# Editing a nanobody against a Bifidobacterium nucleotidyltransferase family protein

How can a binder suit a surface that mixes greasy side chains, charged groups and exposed backbone? That is the problem posed by this site on a nucleotidyltransferase family protein from Bifidobacterium.

Target sequence: MTIKLDNGKLASIVKQYGVAELYVFGSVARDEALPDSDVDLLYRLKPGATLGMLSRQQLIDDLQHLFGREVSLLSYDSLIRHAQKSRASRMFLEHITPDLIRIV

Starting nanobody: QVQLQESGGGLVQAGGSLRLSCAASGSSFRIIKMGWYRQAPGKQRELVAAIIAREIIMYANSVKGRFTISRDNAANTVYLQMNSLKPEDTAVYYCNVEVRDPGGVVYDYWGQGTQVTVSS

Folding the sequences together gives this model.
Amino acid sequence: MTIKLDNGKLASIVKQYGVAELYVFGSVARDEALPDSDVDLLYRLKPGATLGMLSRQQLIDDLQHLFGREVSLLSYDSLIRHAQKSRASRMFLEHITPDLIRIV
Amino acid sequence: QVQLQESGGGLVQAGGSLRLSCAASGSSFRIIKMGWYRQAPGKQRELVAAIIAREIIMYANSVKGRFTISRDNAANTVYLQMNSLKPEDTAVYYCNVEVRDPGGVVYDYWGQGTQVTVSS
């Protein structure tokens, strides 16, 4: 039920992967999560940083260890780009934006 | 507009305990974060503990196991129970509250700070 985060470990993880901002959204952010609900996270990288496919999976694994739950991880920059090309992506971005709560 | 009332600071000997309180009033908007930060002389303000939404609790590594954060949602009050206090815990402690309005805008509020001094 309660997710206890070590802020030092979180800080190390975001520094390691070049993450500038990290947000929770979805059911956890709305206080609607069940005990084993996934944690929905949205990240934004530092300017000039990139995250390859292996590094992205490693980031997911580290966040799952930190949160003690399954993590769904979305890139803000990727979502913004898709929202320019797709009505579905734009609608999704609009739906989650009011839920965003910054943790980093 | 949110008003924060902090209490519970003071002078205590090493090994002692203090309990900080911070009551938020003046807004019916959803409180999305309540927490405590501290700043010692010559240092940057640092997170001590926070409750984000209702389920995410964060602690600084230096206080983990010694401090416990809790909140009373009905009273919009956050508490910090500080046990096994060390001289290194000496700082001004600030209450922090974030609220979200119906339009989704987040507002960030800080208390005036309360001094905690731990003597050896």

All structures and outcomes here are computed predictions, untested by experiment. Each round edits the template, meaning the best design so far. Residues are numbered sequentially along each chain, not by an antibody scheme.

Round 1. R30Y replaces a CDR1 arginine that hydrogen-bonds to the backbone of target A29 and forms a salt bridge with D31. True or false: the variant is predicted to bind less tightly than the template. Result: True. The tyrosine only grazes target R30 and D31, so losing both polar links is the likely cause.

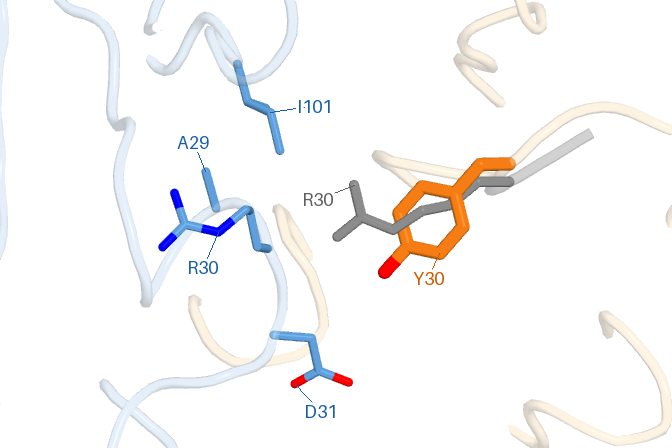
R30Y, with the old side chain in gray, the new one in orange, and target A29, R30, D31 and I101 in blue. Only one of the repeated predictions is pictured each time, with dashes for its possible hydrogen bonds; only those that persist from model to model count as bonds in the text.

Round 2. A53L enlarges a CDR2 alanine that lightly brushes target V28, A29, D31 and I101. Claim: the variant is a better predicted binder than the template. Agree or disagree? Result: Disagree; it is predicted to bind far worse. The nanobody cannot be placed reliably on the target, so crowding is only a guess at the reason.

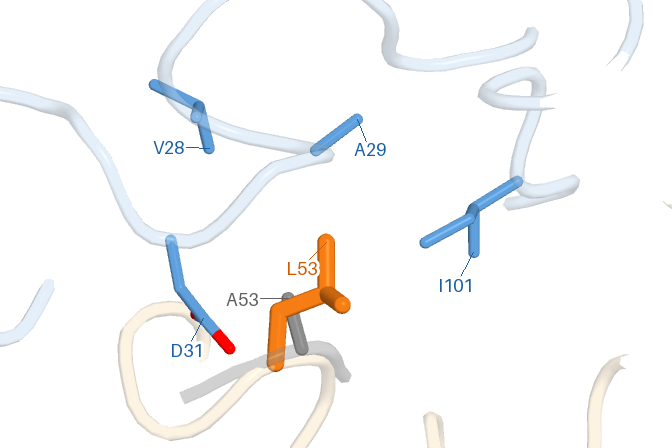
A53L beside target V28, A29, D31 and I101.

Round 3. R54N changes a CDR2 arginine that meets target D31 through packing, a salt bridge and a backbone hydrogen bond. Does it weaken or strengthen the modelled association? Result: It does neither. Asparagine still packs against D31 and hydrogen-bonds to it, suggesting that this salt bridge is dispensable.

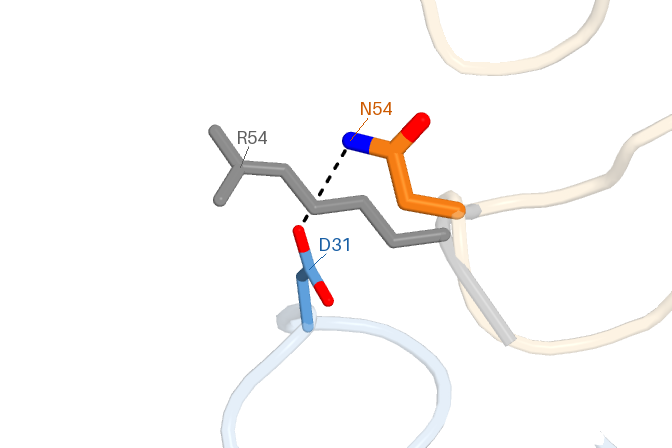
R54N beside target D31.

Round 4. M58L swaps a CDR2 methionine lying against target L5 and N7. Is the variant a stronger or weaker predicted binder than the template? Result: Stronger, and M58L is carried forward. Leucine keeps only the L5 contact, while binder I57 gains packing against target K4. A less flexible hydrophobic side chain may seat this stretch better.

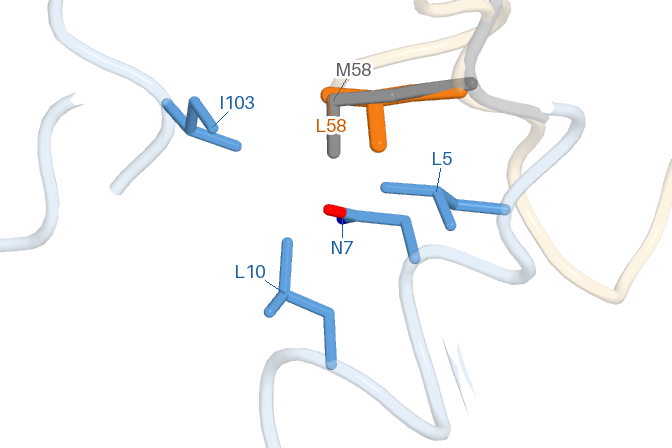
M58L with target L5, N7, L10 and I103.

Round 5. R54K puts lysine in place of the arginine paired with target D31. Does it compromise predicted recognition? Result: No, recognition is essentially unaffected. Lysine retains the packing and backbone hydrogen bond without the salt bridge, which again appears optional.

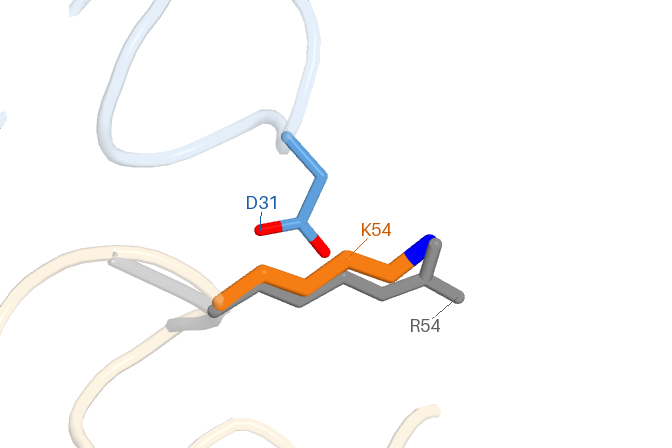
R54K next to target D31.

Round 6. G104N adds a side chain to a CDR3 glycine that has no lasting contact with the target. True or false: the variant is expected to bind less tightly than the template. Result: False; predicted binding is roughly equal. Asparagine reaches target P98, but that contact seems to add little.

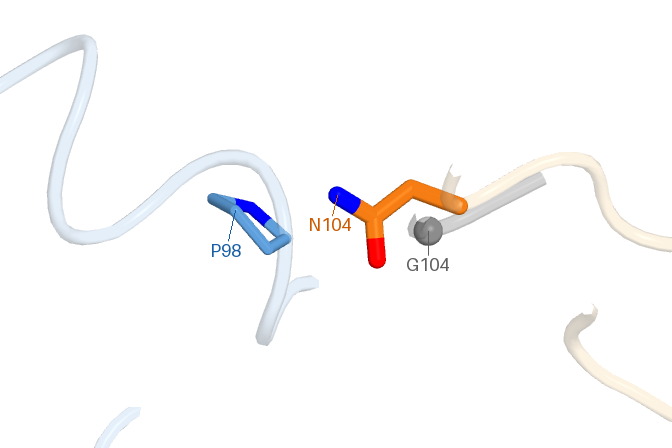
G104N near target P98.

Round 7. R54W brings a large aromatic ring to where arginine pairs with target D31. Claim: the variant is a better modelled binder than the template. Agree or disagree? Result: Disagree; modelled binding is worse. Tryptophan rests against D31 without a hydrogen bond. Arginine, asparagine and lysine each allow one, so its absence may explain the decline.

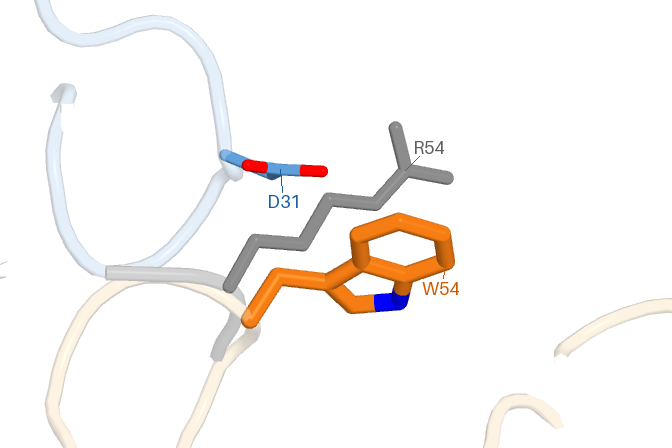
R54W alongside target D31.

Round 8. A53I puts a branched side chain where alanine skims target V28, A29, D31 and I101. Does it weaken or strengthen the predicted association? Result: It weakens it greatly. Isoleucine packs against V28, A29 and I101, but binder I52 loses target I101, binder R54 its salt bridge, and binder I57 target K4. The added bulk probably displaces its neighbours.

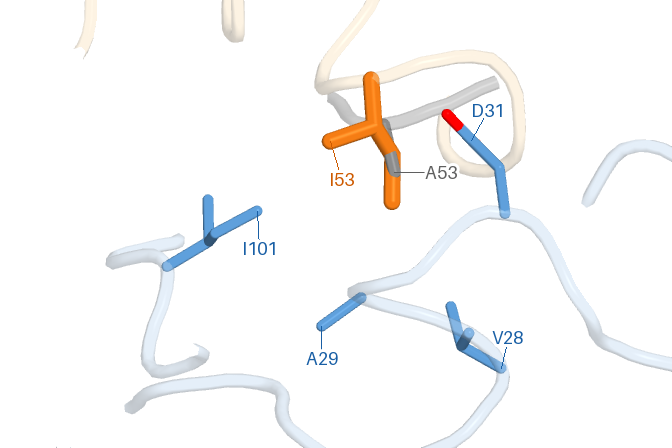
A53I among target V28, A29, D31 and I101.

Round 9. A53K gives that same lightly touching position a long, charged side chain. Is the variant a stronger or weaker computed binder than the template? Result: Weaker. Lysine contacts target I101, bonds to the A29 backbone and pairs with D31, while binder R30 loses those last two links. It seems to take over existing partners, which may only partly offset its bulk.

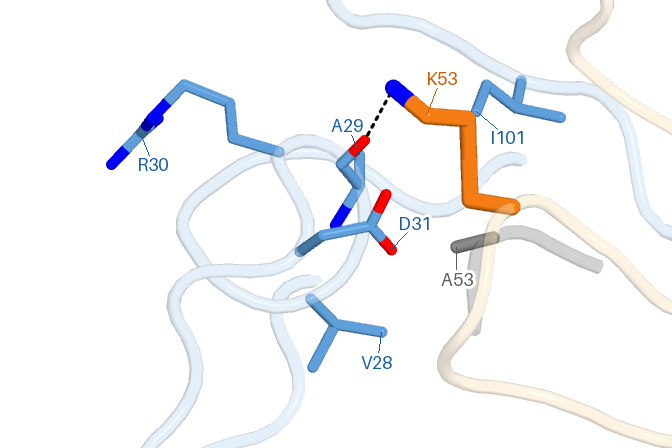
A53K with target V28, A29, R30, D31 and I101.

Round 10. L58Y replaces the leucine resting on target L5. Does it compromise modelled recognition? Result: Yes, severely. Tyrosine leaves L5 to pack and hydrogen-bond with target N7, and binder L47, I52 and I56 lose contact with target N7, I103 and V28 respectively. The ring is probably too large to preserve the surrounding fit.

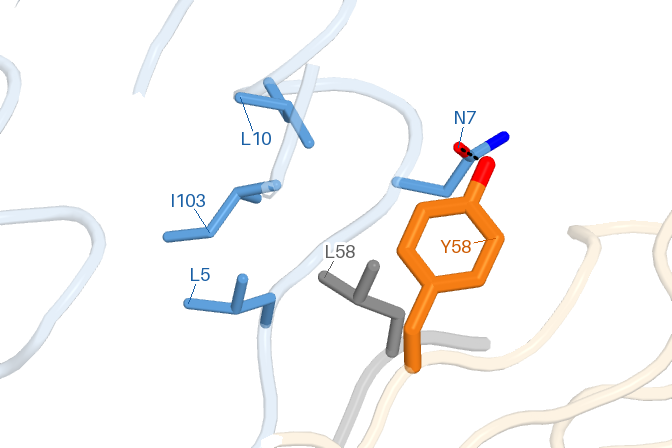
L58Y beside target L5, N7, L10 and I103.

Round 11. E55N neutralises a CDR2 glutamate that touches target M1 and pairs backbone to backbone with I3. True or false: predicted binding is less tight than the template's. Result: False; it is roughly equal. Asparagine keeps the I3 bond, loses M1 and bonds to the backbone of target V28, while binder R30 loses its salt bridge. These changes may cancel.

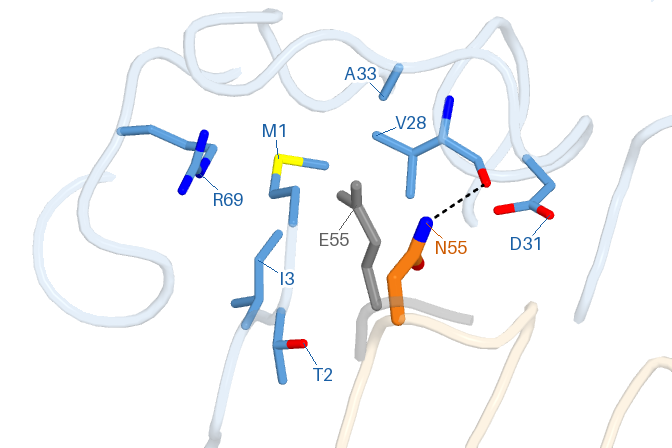
E55N with nearby target residues, including M1, I3, V28 and D31.

Round 12. E55K reverses the charge of that glutamate beside target M1 and I3. Claim: the variant is expected to bind better than the template. Agree or disagree? Result: Disagree; the prediction is about equal. The I3 backbone bond survives, while the M1 contact and binder R30's salt bridge go. Charge at this position does not appear decisive.

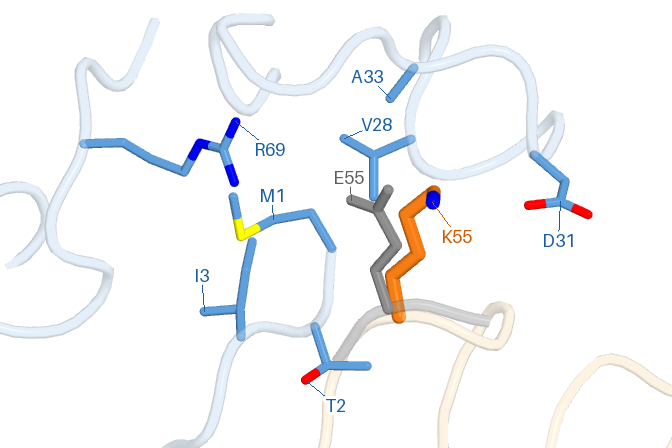
E55K with nearby target residues, including M1, I3, D31 and R69.

Round 13. I52L moves a branch in the CDR2 side chain that sits against target I101 and I103. Does it weaken or strengthen the computed association? Result: It weakens it sharply. Leucine holds I103 but loses I101. Since the two side chains are the same size, shape is the likely issue.

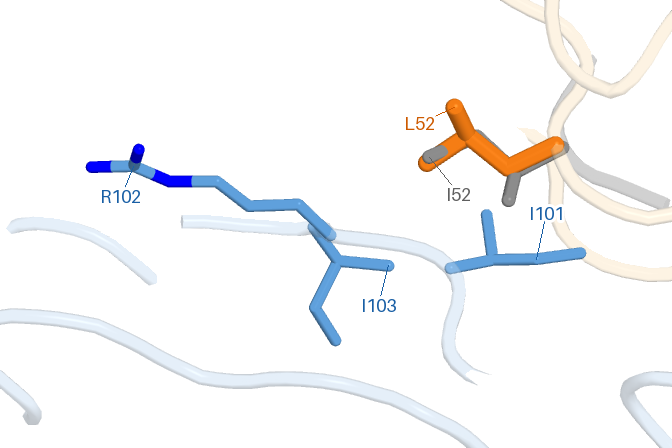
I52L facing target I101, R102 and I103.

Round 14. R30N shortens the arginine that bonds to target A29 and D31 and, in this template, also leans on target R30. Is the variant a stronger or weaker predicted binder? Result: Weaker. Asparagine makes no persistent contact. As with tyrosine, the loss suggests a need for arginine's reach and hydrogen-bond donors.

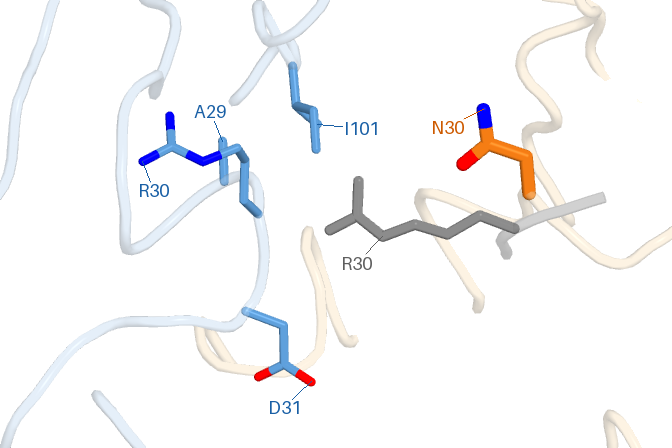
R30N near target A29, R30, D31 and I101.

Round 15. R100L replaces a CDR3 arginine that hydrogen-bonds to the backbone of target P98, D99 and L100 and packs against the first two. Does it compromise predicted recognition? Result: Yes, badly. The new leucine merely brushes P98, and binder I52 and K64 lose their links to target I101 and D6. A hydrocarbon side chain cannot donate hydrogen bonds, which probably accounts for much of the loss.

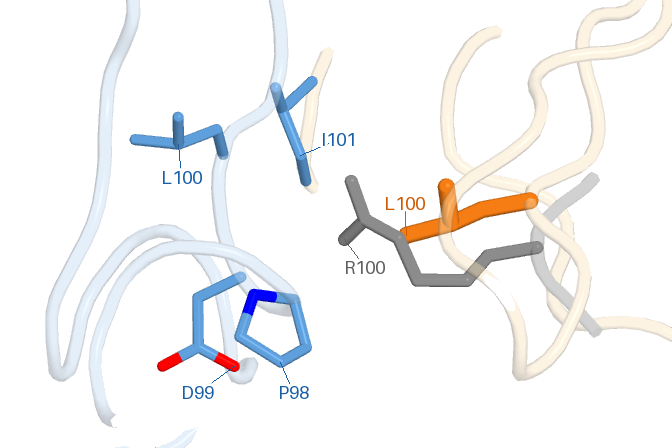
Binder edit R100L beside target P98, D99, L100 and I101.

Round 16. G104T puts threonine at the glycine that lacks a steady target partner. True or false: modelled binding is less tight than the template's. Result: False; it is about the same. Like asparagine, threonine meets target P98 to no evident benefit, suggesting a peripheral position.

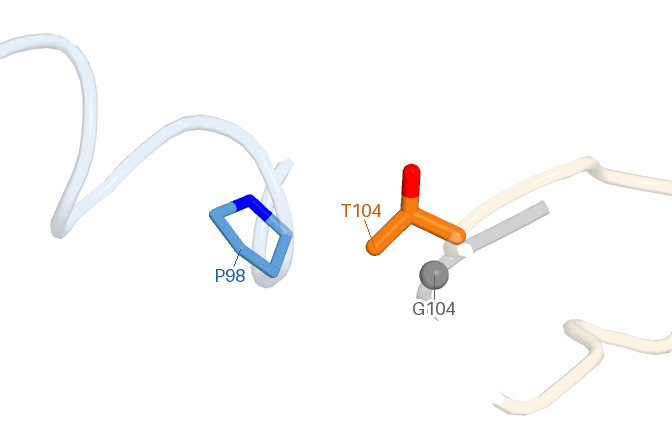
G104T next to target P98.

Round 17. I32F enlarges a CDR1 isoleucine nestled against target I101. Claim: the variant is a better predicted binder than the template. Agree or disagree? Result: Disagree; predicted binding is far worse. Phenylalanine still packs against I101, so the contacts do not explain the drop.

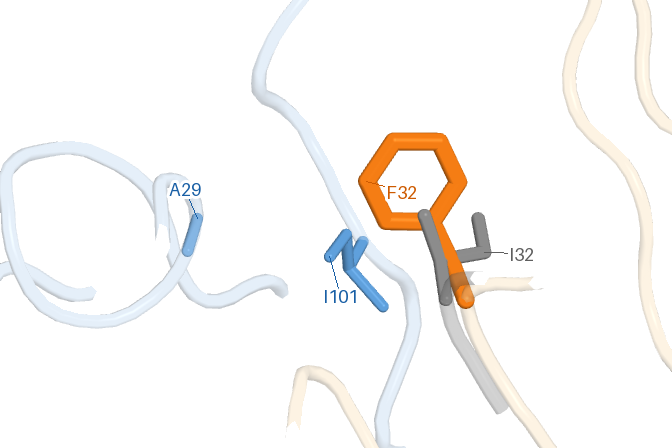
I32F with target A29 and I101.

Round 18. E55A trims the glutamate that touches target M1 and shares a backbone bond with I3. Does it weaken or strengthen the predicted association? Result: It strengthens it, and E55A joins the template. Alanine keeps only the I3 bond, and no new contact explains the gain. Because asparagine and lysine also remove the negative charge without helping, small size may be the advantage.

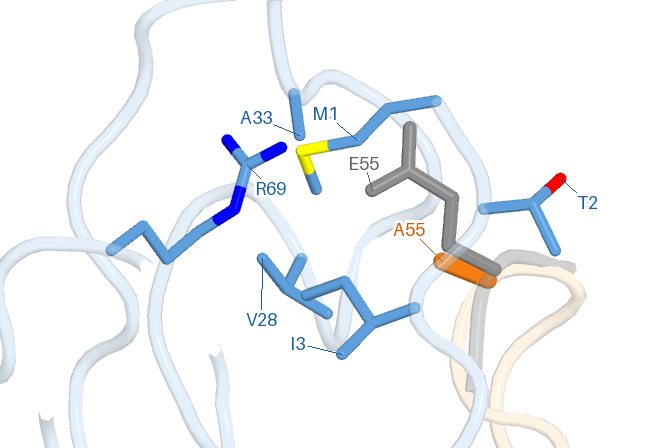
E55A with nearby target residues, including M1, I3, V28 and R69.

Round 19. R100I replaces the arginine that now bonds to the backbone of target P98 and L100. Is the variant a stronger or weaker modelled binder than the template? Result: Weaker. Isoleucine scarcely reaches either residue, binder R30 loses its salt bridge, and binder I56 loses target V28. The missing hydrogen bonds are again the likely cause.

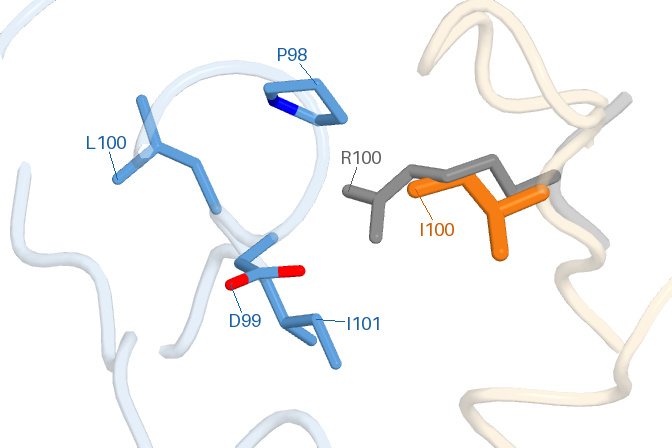
Binder edit R100I near target P98, D99, L100 and I101.

The best design overall is M58L + E55A. It has a confidently modelled interface and is predicted to bind far better than the starting nanobody.

Final sequence: QVQLQESGGGLVQAGGSLRLSCAASGSSFRIIKMGWYRQAPGKQRELVAAIIARAIILYANSVKGRFTISRDNAANTVYLQMNSLKPEDTAVYYCNVEVRDPGGVVYDYWGQGTQVTVSS

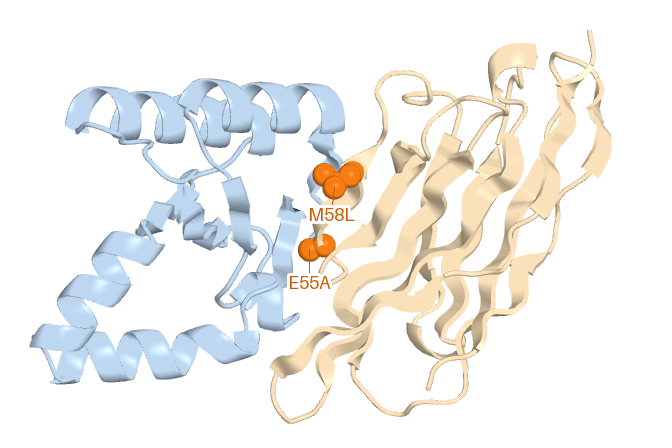
The final complex, with the target in pale blue, the binder in pale orange and the side chains changed by M58L + E55A as orange spheres.

The predictions favor a binder whose CDR2 runs along the start of the target chain. Binder A55, I57 and Y59 pair with the backbone of target I3, L5 and N7, while binder I56 packs against target L5, V24 and V28. Of the side chains tried in this stretch, alanine does best at 55 and leucine at 58. Isoleucines at binder 32 and 52 cover target I101, with the latter also reaching I103. Arginines at binder 30 and 100 supply long hydrogen-bond donors to the target backbone.

Binder position 54 accepts polar residues that keep a hydrogen bond to target D31, and binder 104 tolerates small polar ones. The predictions argue against enlarging binder A53, placing aromatic rings at 30, 32, 54 or 58, changing the branching at 52, or giving up the arginine at 30 or 100.